Q: The target is a YruB-family glutaredoxin-like protein from Methanocella: MKKVKIYSQPTCPDCNNVKAYLDRKGVPYEDINVQEDKKAMEEMVRRYGIRVTPVIIIGDRVMVGFNAPKLNKLLSAED

The starting antibody Fv, numbered sequentially along each chain, is: VH: QVQLVQSGAEVKKPGASVKVSCKASGYTFTDYSMNWVRQAPGQGLEWMGLINSEGIYTNYAQKLQGRVTMTTDTSTSTAYMELRSLRSDDTAVYYCARIDSTGSLDYWGQGTLVTVSS VL: DIQMTQSPSSLSASVGDRVTITCKASQNIDYWLGWYQQKPGKAPKRLIYSASSLDSGVPSRFSGSGSGTEFTLTISNLQPEDFATYYCQQDKSAPLTFGQGTKLEIK

The predicted pose of the binder on its target:
């Protein structure tokens, strides 16, 4: 089972939608709230060059924003 | 003491490819993403794209999509930018530049002149 | 894509003057704007990040202001070493676009 990590914010609708989607599919994930964790926000920005959430890390792949078909493909295709 | 040292100047013919290297030192390479920016003679700065230093995320300028590939080698702390199918209007100085925690470009390489002429 | 428009394209001023360079974004970028100085034959150097925060080692005669779509770089007490081209860049979202540049010439 691939590890899923999500950089998210509570005011981000797509962040809430991707977490709800993963909850329904029974996929575990680490939720990193960059609104409360300033160091995590700084890490997201300097490592990925991204200010927009969600940033979803699946193994060695990155998805920005929520796209259910793409997310399913990344979850099922990866080792 | 952060340093970004780029490979030397290149002269290419139209249709060829060029690969510019950017060797980083003085910091943990995998903690910061790398941008590539170019500047045609007498012109302004043009953002080309970025790569996360672990090599798992890239974002390219749309006009360069399909012609550019950015890669990294974490064992040597080196970022690479390859531009294919060169045209005369690709003549420019090519810079690597690091994004820091502010999201802006804090350190820049010295630049690499790439000249494309027939 | 977010377009960044600088004005003026060039200006001439005397040592000791106060100059203002403006940068306009085609859409809201909050305060995610940097200012860079470039001297001939050299790489750009960051002056200001997040619209108004002065980078380490940058003289206090440089200041930035603005938010949303309109931003200014102000250089007070202009010095001979301030002859350069100045660029703004938005860093809210990719592509991380630059303004066209403003060439500052010292009389």
């Amino acid at each position: 089972m691939k590890k899923v990590k999500i950089y998210s914010q509570p005011t981000c609708p797509d962040c809430n939608n991707v977490k709800a989607y993963l909850d329904r599919k029974g996929v575990p994930y680490e939720d990193i709230n960059v609104q409360e964790d300033k160091k995590a926000m700084e890490e997201m920005v300097r490592r990925y060059g991204i200010r927009v959430t969600p940033v979803i890390i699946i193994g060695d792949r990155v998805m920005v924003g929520f796209n259910a078909p793409k997310l399913n493909k990344l979850l099922s295709a990866e080792d | 003491q952060v340093q970004l040292v780029q490979s030397g100047a290149e002269v290419k013919k139209p249709g060829a490819s060029v690969k510019v290297s950017c060797k980083a030192s003085g910091y943990t390479f995998t903690d910061y993403s790398m941008n590539w920016v170019r500047q045609a003679p007498g012109q302004g700065l043009e953002w080309m794209g970025l790569i996360n230093s672990e090599g798992i995320y890239t974002n390219y300028a749309q006009k360069l999509q399909g012609r550019v590939t950015m890669t990294t080698d974490t064992s040597t702390s080196t970022a690479y930018m390859e531009l294919r199918s060169l045209r005369s209007d690709d003549t420019a100085v090519y810079y690597c530049a690091r994004i820091d925690s502010t999201g802006s470009l804090d350190y820049w390489g010295q630049g690499t002149l790439v000249t494309v002429s027939s | 894509d977010i377009q960044m428009t600088q004005s003026p394209s060039s200006l001439s001023a005397s040592v000791g003057d106060r100059v203002t360079i403006t940068c306009k974004a085609s859409q809201n970028i909050d305060y995610w704007l940097g200012w860079y100085q470039q001297k001939p034959g050299k790489a750009p150097k960051r002056l200001i990040y997040s619209a108004s925060s002065l980078d380490s080692g940058v003289p206090s005669r440089f200041s930035g202001s603005g938010s949303g779509t309109e931003f200014t770089l102000t250089i007070s007490n202009l010095q001979p070493e301030d002859f350069a081209t100045y660029y703004c860049q938005q860093d809210k979202s990719a592509p991380l676009t630059f303004g066209q540049g403003t060439k500052l010439e010292i009389k």

Where do they meet?

A: The site spans the target's helical E42 and V45 to Y48, loop residues G49 to R51, and a loop and strand from G59 to V62. All structures and binding changes here are model predictions, not measurements.

Q: The first round is heavy I99T/D100L. Both original residues graze target V45 and R46, and I99 also G49. What happens?

A: The pair is computed to be strongly unfavorable. No reliable pose emerges, and such faint original contacts don't explain why.

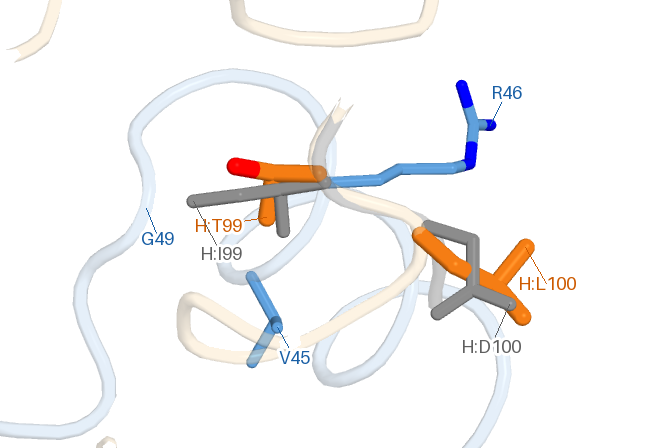
Heavy I99T/D100L overlaid on the parent pose, with old side chains gray, new ones orange, and target V45, R46 and G49 blue. Dashes in these pictures mark polar contacts in a single prediction; the text goes by what most predictions agree on, which may be fewer bonds.

Q: What about heavy L50K/E54L/Y57D? L50 skims target Y48 and G49, E54 salt-bridges R47, and Y57 rests against I50, V62 and V64.

A: This is computed to be unfavorable, with no dependable pose. Removing a charge pair and putting charges beside hydrophobic surface may both hurt.

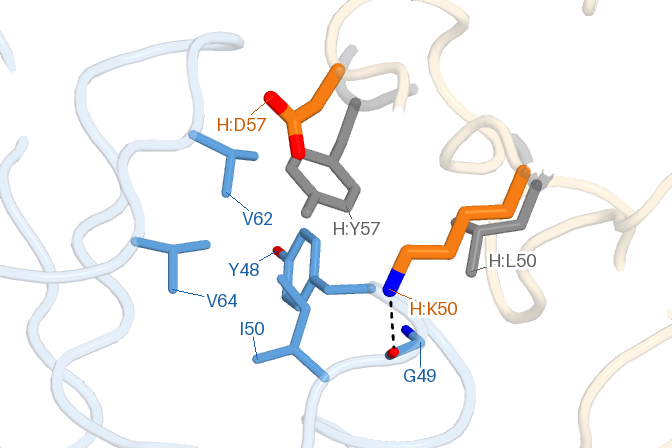
Heavy L50K/Y57D with target Y48, G49, I50, V62 and V64.

Q: And heavy S33L/I99E with light D91Y? S33 hydrogen-bonds to the backbone of target R46, I99 brushes that region, and D91 holds R51 by a salt bridge and a backbone hydrogen bond.

A: Together they are computed to be highly unfavorable. The antibody's placement is uncertain, but crowding near target R46 or losing R51's acidic partner could be responsible.

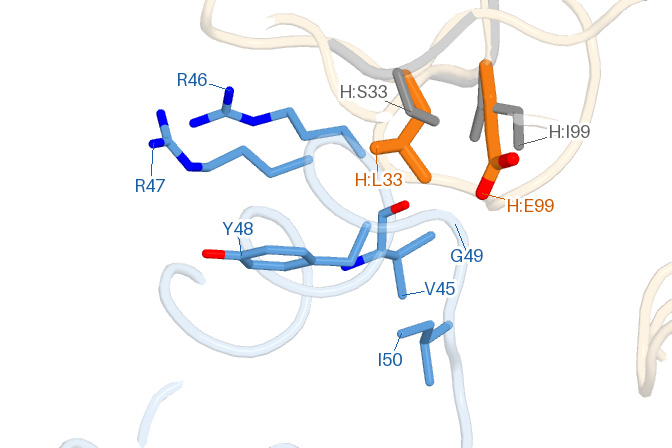
Heavy S33L/I99E overlaid on the parent pose, with target V45 through I50.

Q: In CDR-H1, the backbone of heavy T30 hydrogen-bonds to target R47, and Y32 lies against R46. How does T30M/Y32D fare?

A: It is computed to be very unfavorable and yields no trustworthy pose. Perhaps target R46 prefers an aromatic neighbor here to an acid, though neither mutation is tested alone.

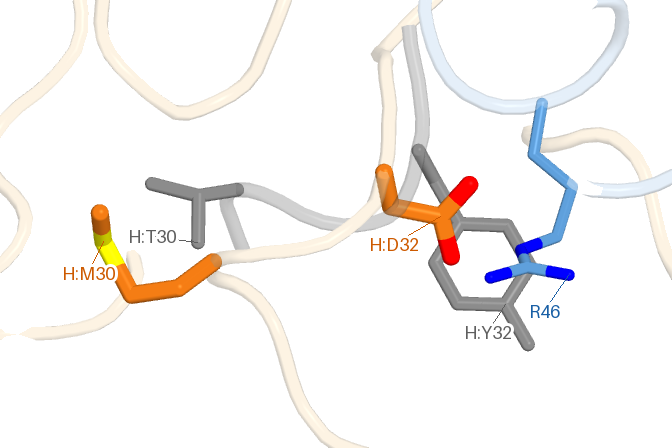
Heavy T30M/Y32D with target R46.

Q: Next is heavy I99M/T102F in CDR-H3. I99 grazes target V45, R46 and G49, while T102's backbone hydrogen-bonds to R51.

A: That is computed to be favorable and becomes the parent sequence. M99 and F102 make the same contacts as before, leaving the gain unexplained.

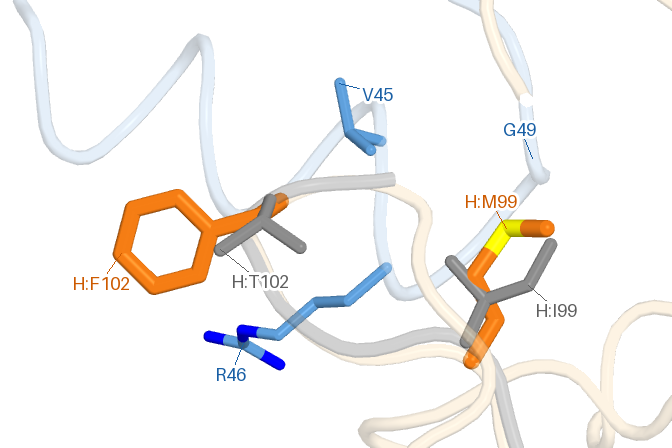
Heavy I99M/T102F with target V45, R46 and G49.

Q: On that parent, what does heavy D100E/G103F do? D100 lightly contacts target V45 and R46, and G103 skims V45 and R51.

A: The change is computed to be strongly unfavorable, and the pose is unresolved. The loop may lack room for larger residues.

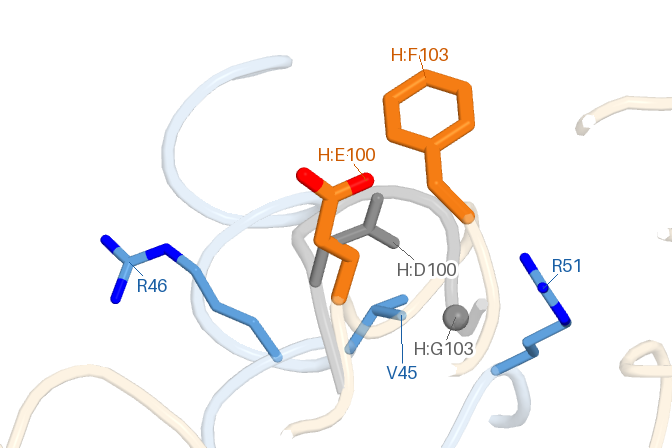
Heavy D100E/G103F overlaid on the parent pose, with target V45, R46 and R51.

Q: How about heavy G103Y with light K92R? Like G103, K92 only brushes target R51.

A: This round is computed to be unfavorable. Y103 meets target V45, G49 and R51 and hydrogen-bonds to G49's backbone, R92's backbone bonds to R51, and heavy S101 reaches R46. However, R51 loses its hydrogen bond to heavy F102 and its salt bridge to light D91, which probably outweighs those additions.

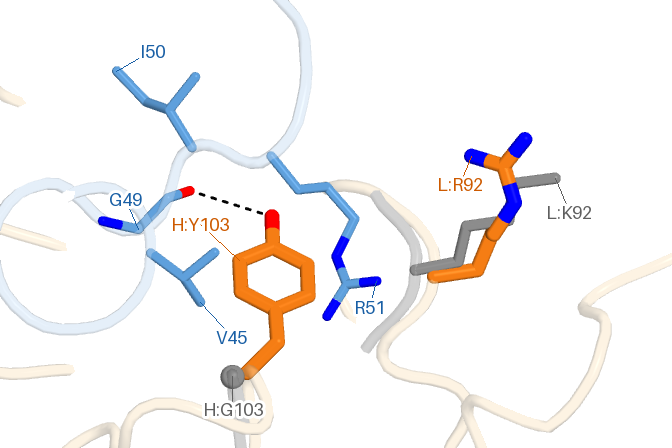
Heavy G103Y and light K92R with target V45, G49, I50 and R51.

Q: Heavy S33 hydrogen-bonds to target R46's backbone through both its own backbone and its hydroxyl. What of S33A?

A: Alanine is computed to be favorable and joins the parent sequence. Only the bond between backbones remains. The hydroxyl may not repay the cost of shedding its water.

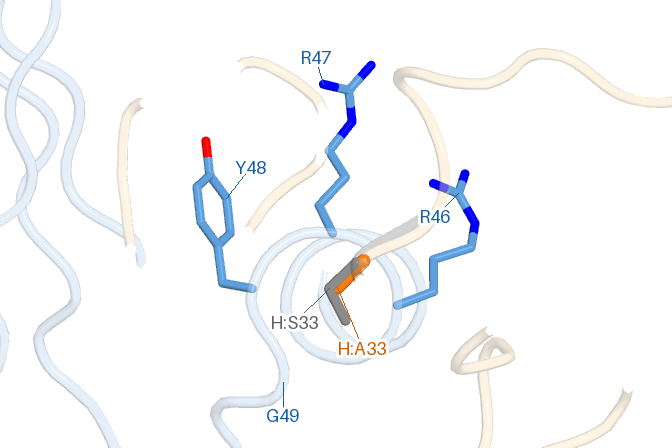
Heavy S33A with target R46 through G49.

Q: Then comes heavy D31Q/I56F/S101G. D31 salt-bridges target R47 and bonds to R46 through its backbone, I56 contacts D60 and V62, and S101 leans on E42.

A: Computed to be favorable, all three enter the parent sequence. Q31 trades the salt bridge for another hydrogen bond to target R46, F56 adds Y48, and G101 makes only faint contact. Heavy N52 loses its bond to R47, and heavy Y57 leaves V64. Aromatic packing against Y48 may help, but no mutation can be credited individually.

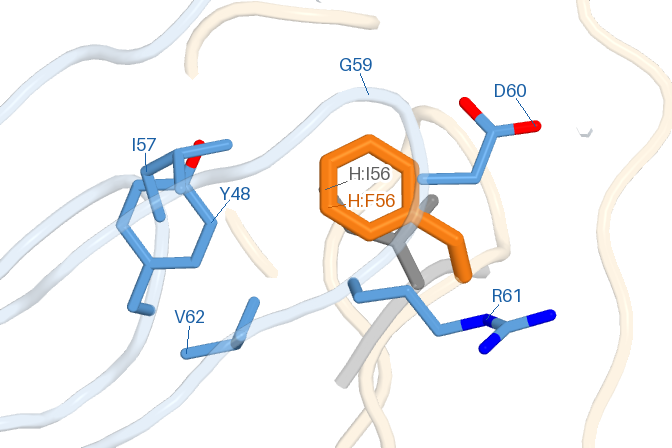
Heavy I56F with target Y48, D60, V62 and their neighbors.

Q: What does heavy G103S do alone, where glycine grazes target V45 and R51?

A: Even this small addition is computed to be highly unfavorable. Serine skims only R51, while heavy M99 gains contact with target R46. These shifts explain little, so the loop may need a backbone shape that favors glycine.

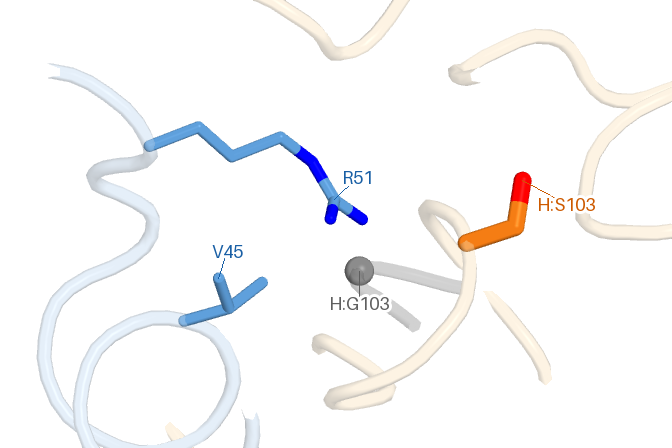
Heavy G103S with target V45 and R51.

Q: And heavy L50A/D100F with light W32Y? L50 brushes target Y48 and G49, D100 brushes V45 and R46, and W32 lies against R51.

A: The combination is computed to be very unfavorable, with no reliable placement. A smaller ring may cover R51 less well, but either heavy mutation could also matter.

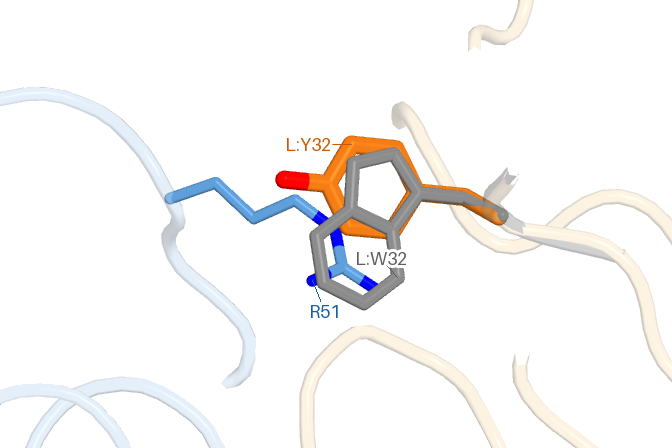
Light W32Y overlaid on the parent pose, with target R51.

Q: Take heavy T30I/G103L with light K92M. T30 now just grazes target R47, G103 skims V45 and R51, and K92's backbone now bonds to R51.

A: These are computed to be strongly unfavorable. I30's backbone bonds to target R47, L103 meets V45, G49 and R51, and M92 keeps the backbone bond. Target R46 gains heavy M99 but loses a hydrogen bond to heavy Q31. Replacing the glycine is a likely cause, given G103S.

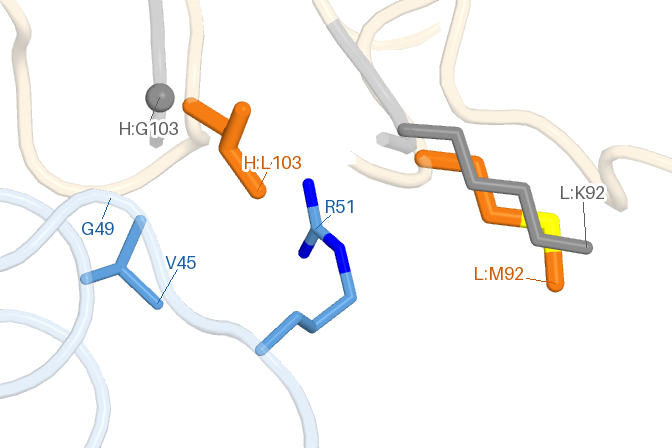
Heavy G103L and light K92M with target V45, G49 and R51.

Q: What about heavy T30L/F56Y/G103P? T30 and G103 have those same faint contacts, and F56 sits against target Y48, D60 and V62.

A: The result is computed to be highly unfavorable. Y56 adds a hydrogen bond to target Y48, L30 grazes R47, and heavy M99 reaches R46. P103 presses on R51, which loses its bond to heavy F102. Proline may distort the loop, obscuring any effect of F56Y.

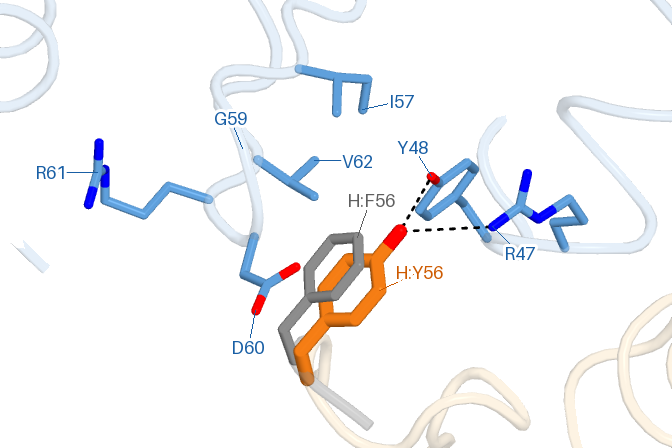
Heavy F56Y with target Y48, D60, V62 and their neighbors.

Q: Heavy L50 skims target Y48 and G49, and M99 now rests on G49. How does L50T/M99Y do?

A: It is computed to be very unfavorable. Y99 still meets target G49, but T50 brushes only Y48. Heavy Y57 loses Y48 and heavy F102 loses its bond to R51, suggesting that both loops shift.

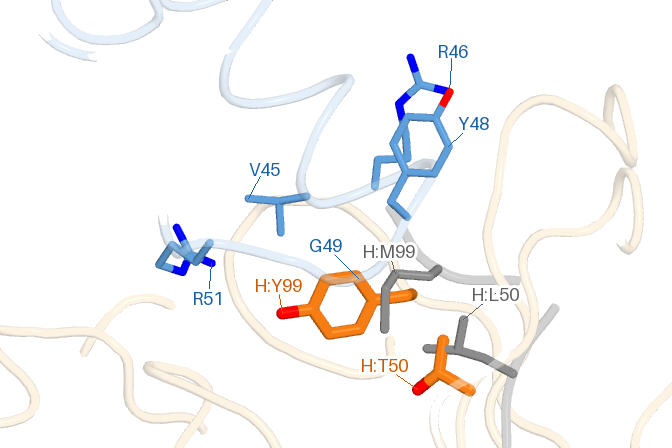
Heavy L50T/M99Y with target V45, R46, Y48, G49 and R51.

Q: And light D91S, where aspartate has a salt bridge and a backbone hydrogen bond to target R51?

A: Serine is computed to be unfavorable. Its backbone bond survives and light W32 gains target M41 and V45, but the salt bridge and heavy F102's bond to R51 disappear. The negative charge probably holds that arginine in position.

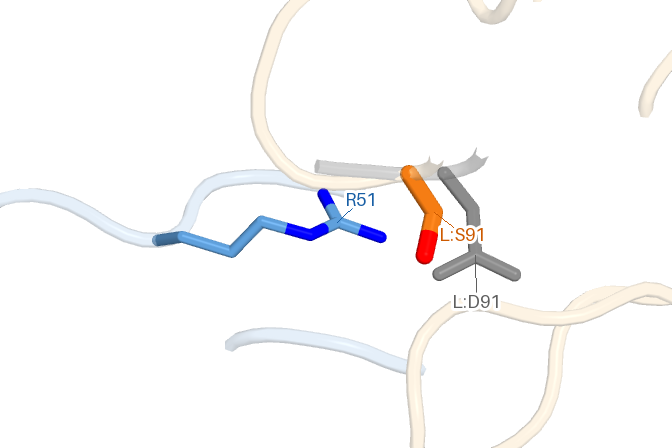
Light D91S with target R51.

Q: Which design comes out best?

A: The one carrying heavy D31Q/S33A/I56F/I99M/S101G/T102F. It is computed to be far more favorable than the start, with moderate confidence in its interface: VH: QVQLVQSGAEVKKPGASVKVSCKASGYTFTQYAMNWVRQAPGQGLEWMGLINSEGFYTNYAQKLQGRVTMTTDTSTSTAYMELRSLRSDDTAVYYCARMDGFGSLDYWGQGTLVTVSS VL: DIQMTQSPSSLSASVGDRVTITCKASQNIDYWLGWYQQKPGKAPKRLIYSASSLDSGVPSRFSGSGSGTEFTLTISNLQPEDFATYYCQQDKSAPLTFGQGTKLEIK

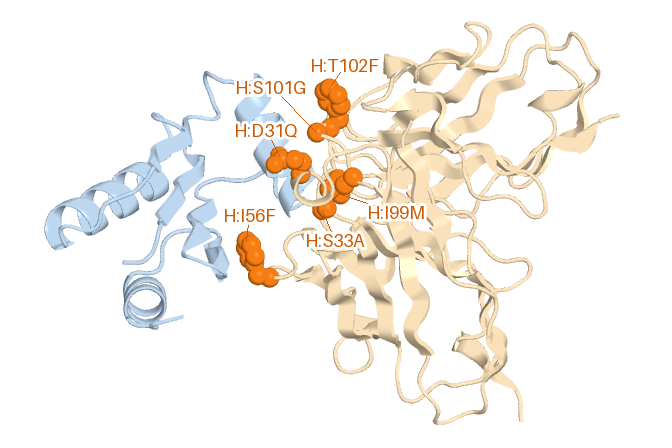
The final complex, with the target pale blue, the antibody pale orange, and side chains that differ from the start as orange spheres.

Q: So what does this target want from a binder?

A: The predictions favor surrounding target R51 with an acid at light 91, tryptophan at light 32, and backbone hydrogen bonds from light 91, light 92 and heavy 102. Target R46 and R47 suit a small residue at heavy 33, alongside polar Q31, aromatic Y32 and acidic E54. Aromatics at heavy 56 and 57 cover target Y48, I50 and V62, while heavy M99 lies over G49.

They also favor keeping glycine at heavy 103 and, less certainly, leaving heavy T30, L50 and D100 alone, since those change only alongside other mutations. Above all, they argue against adding contacts at the expense of the bonds around target R51.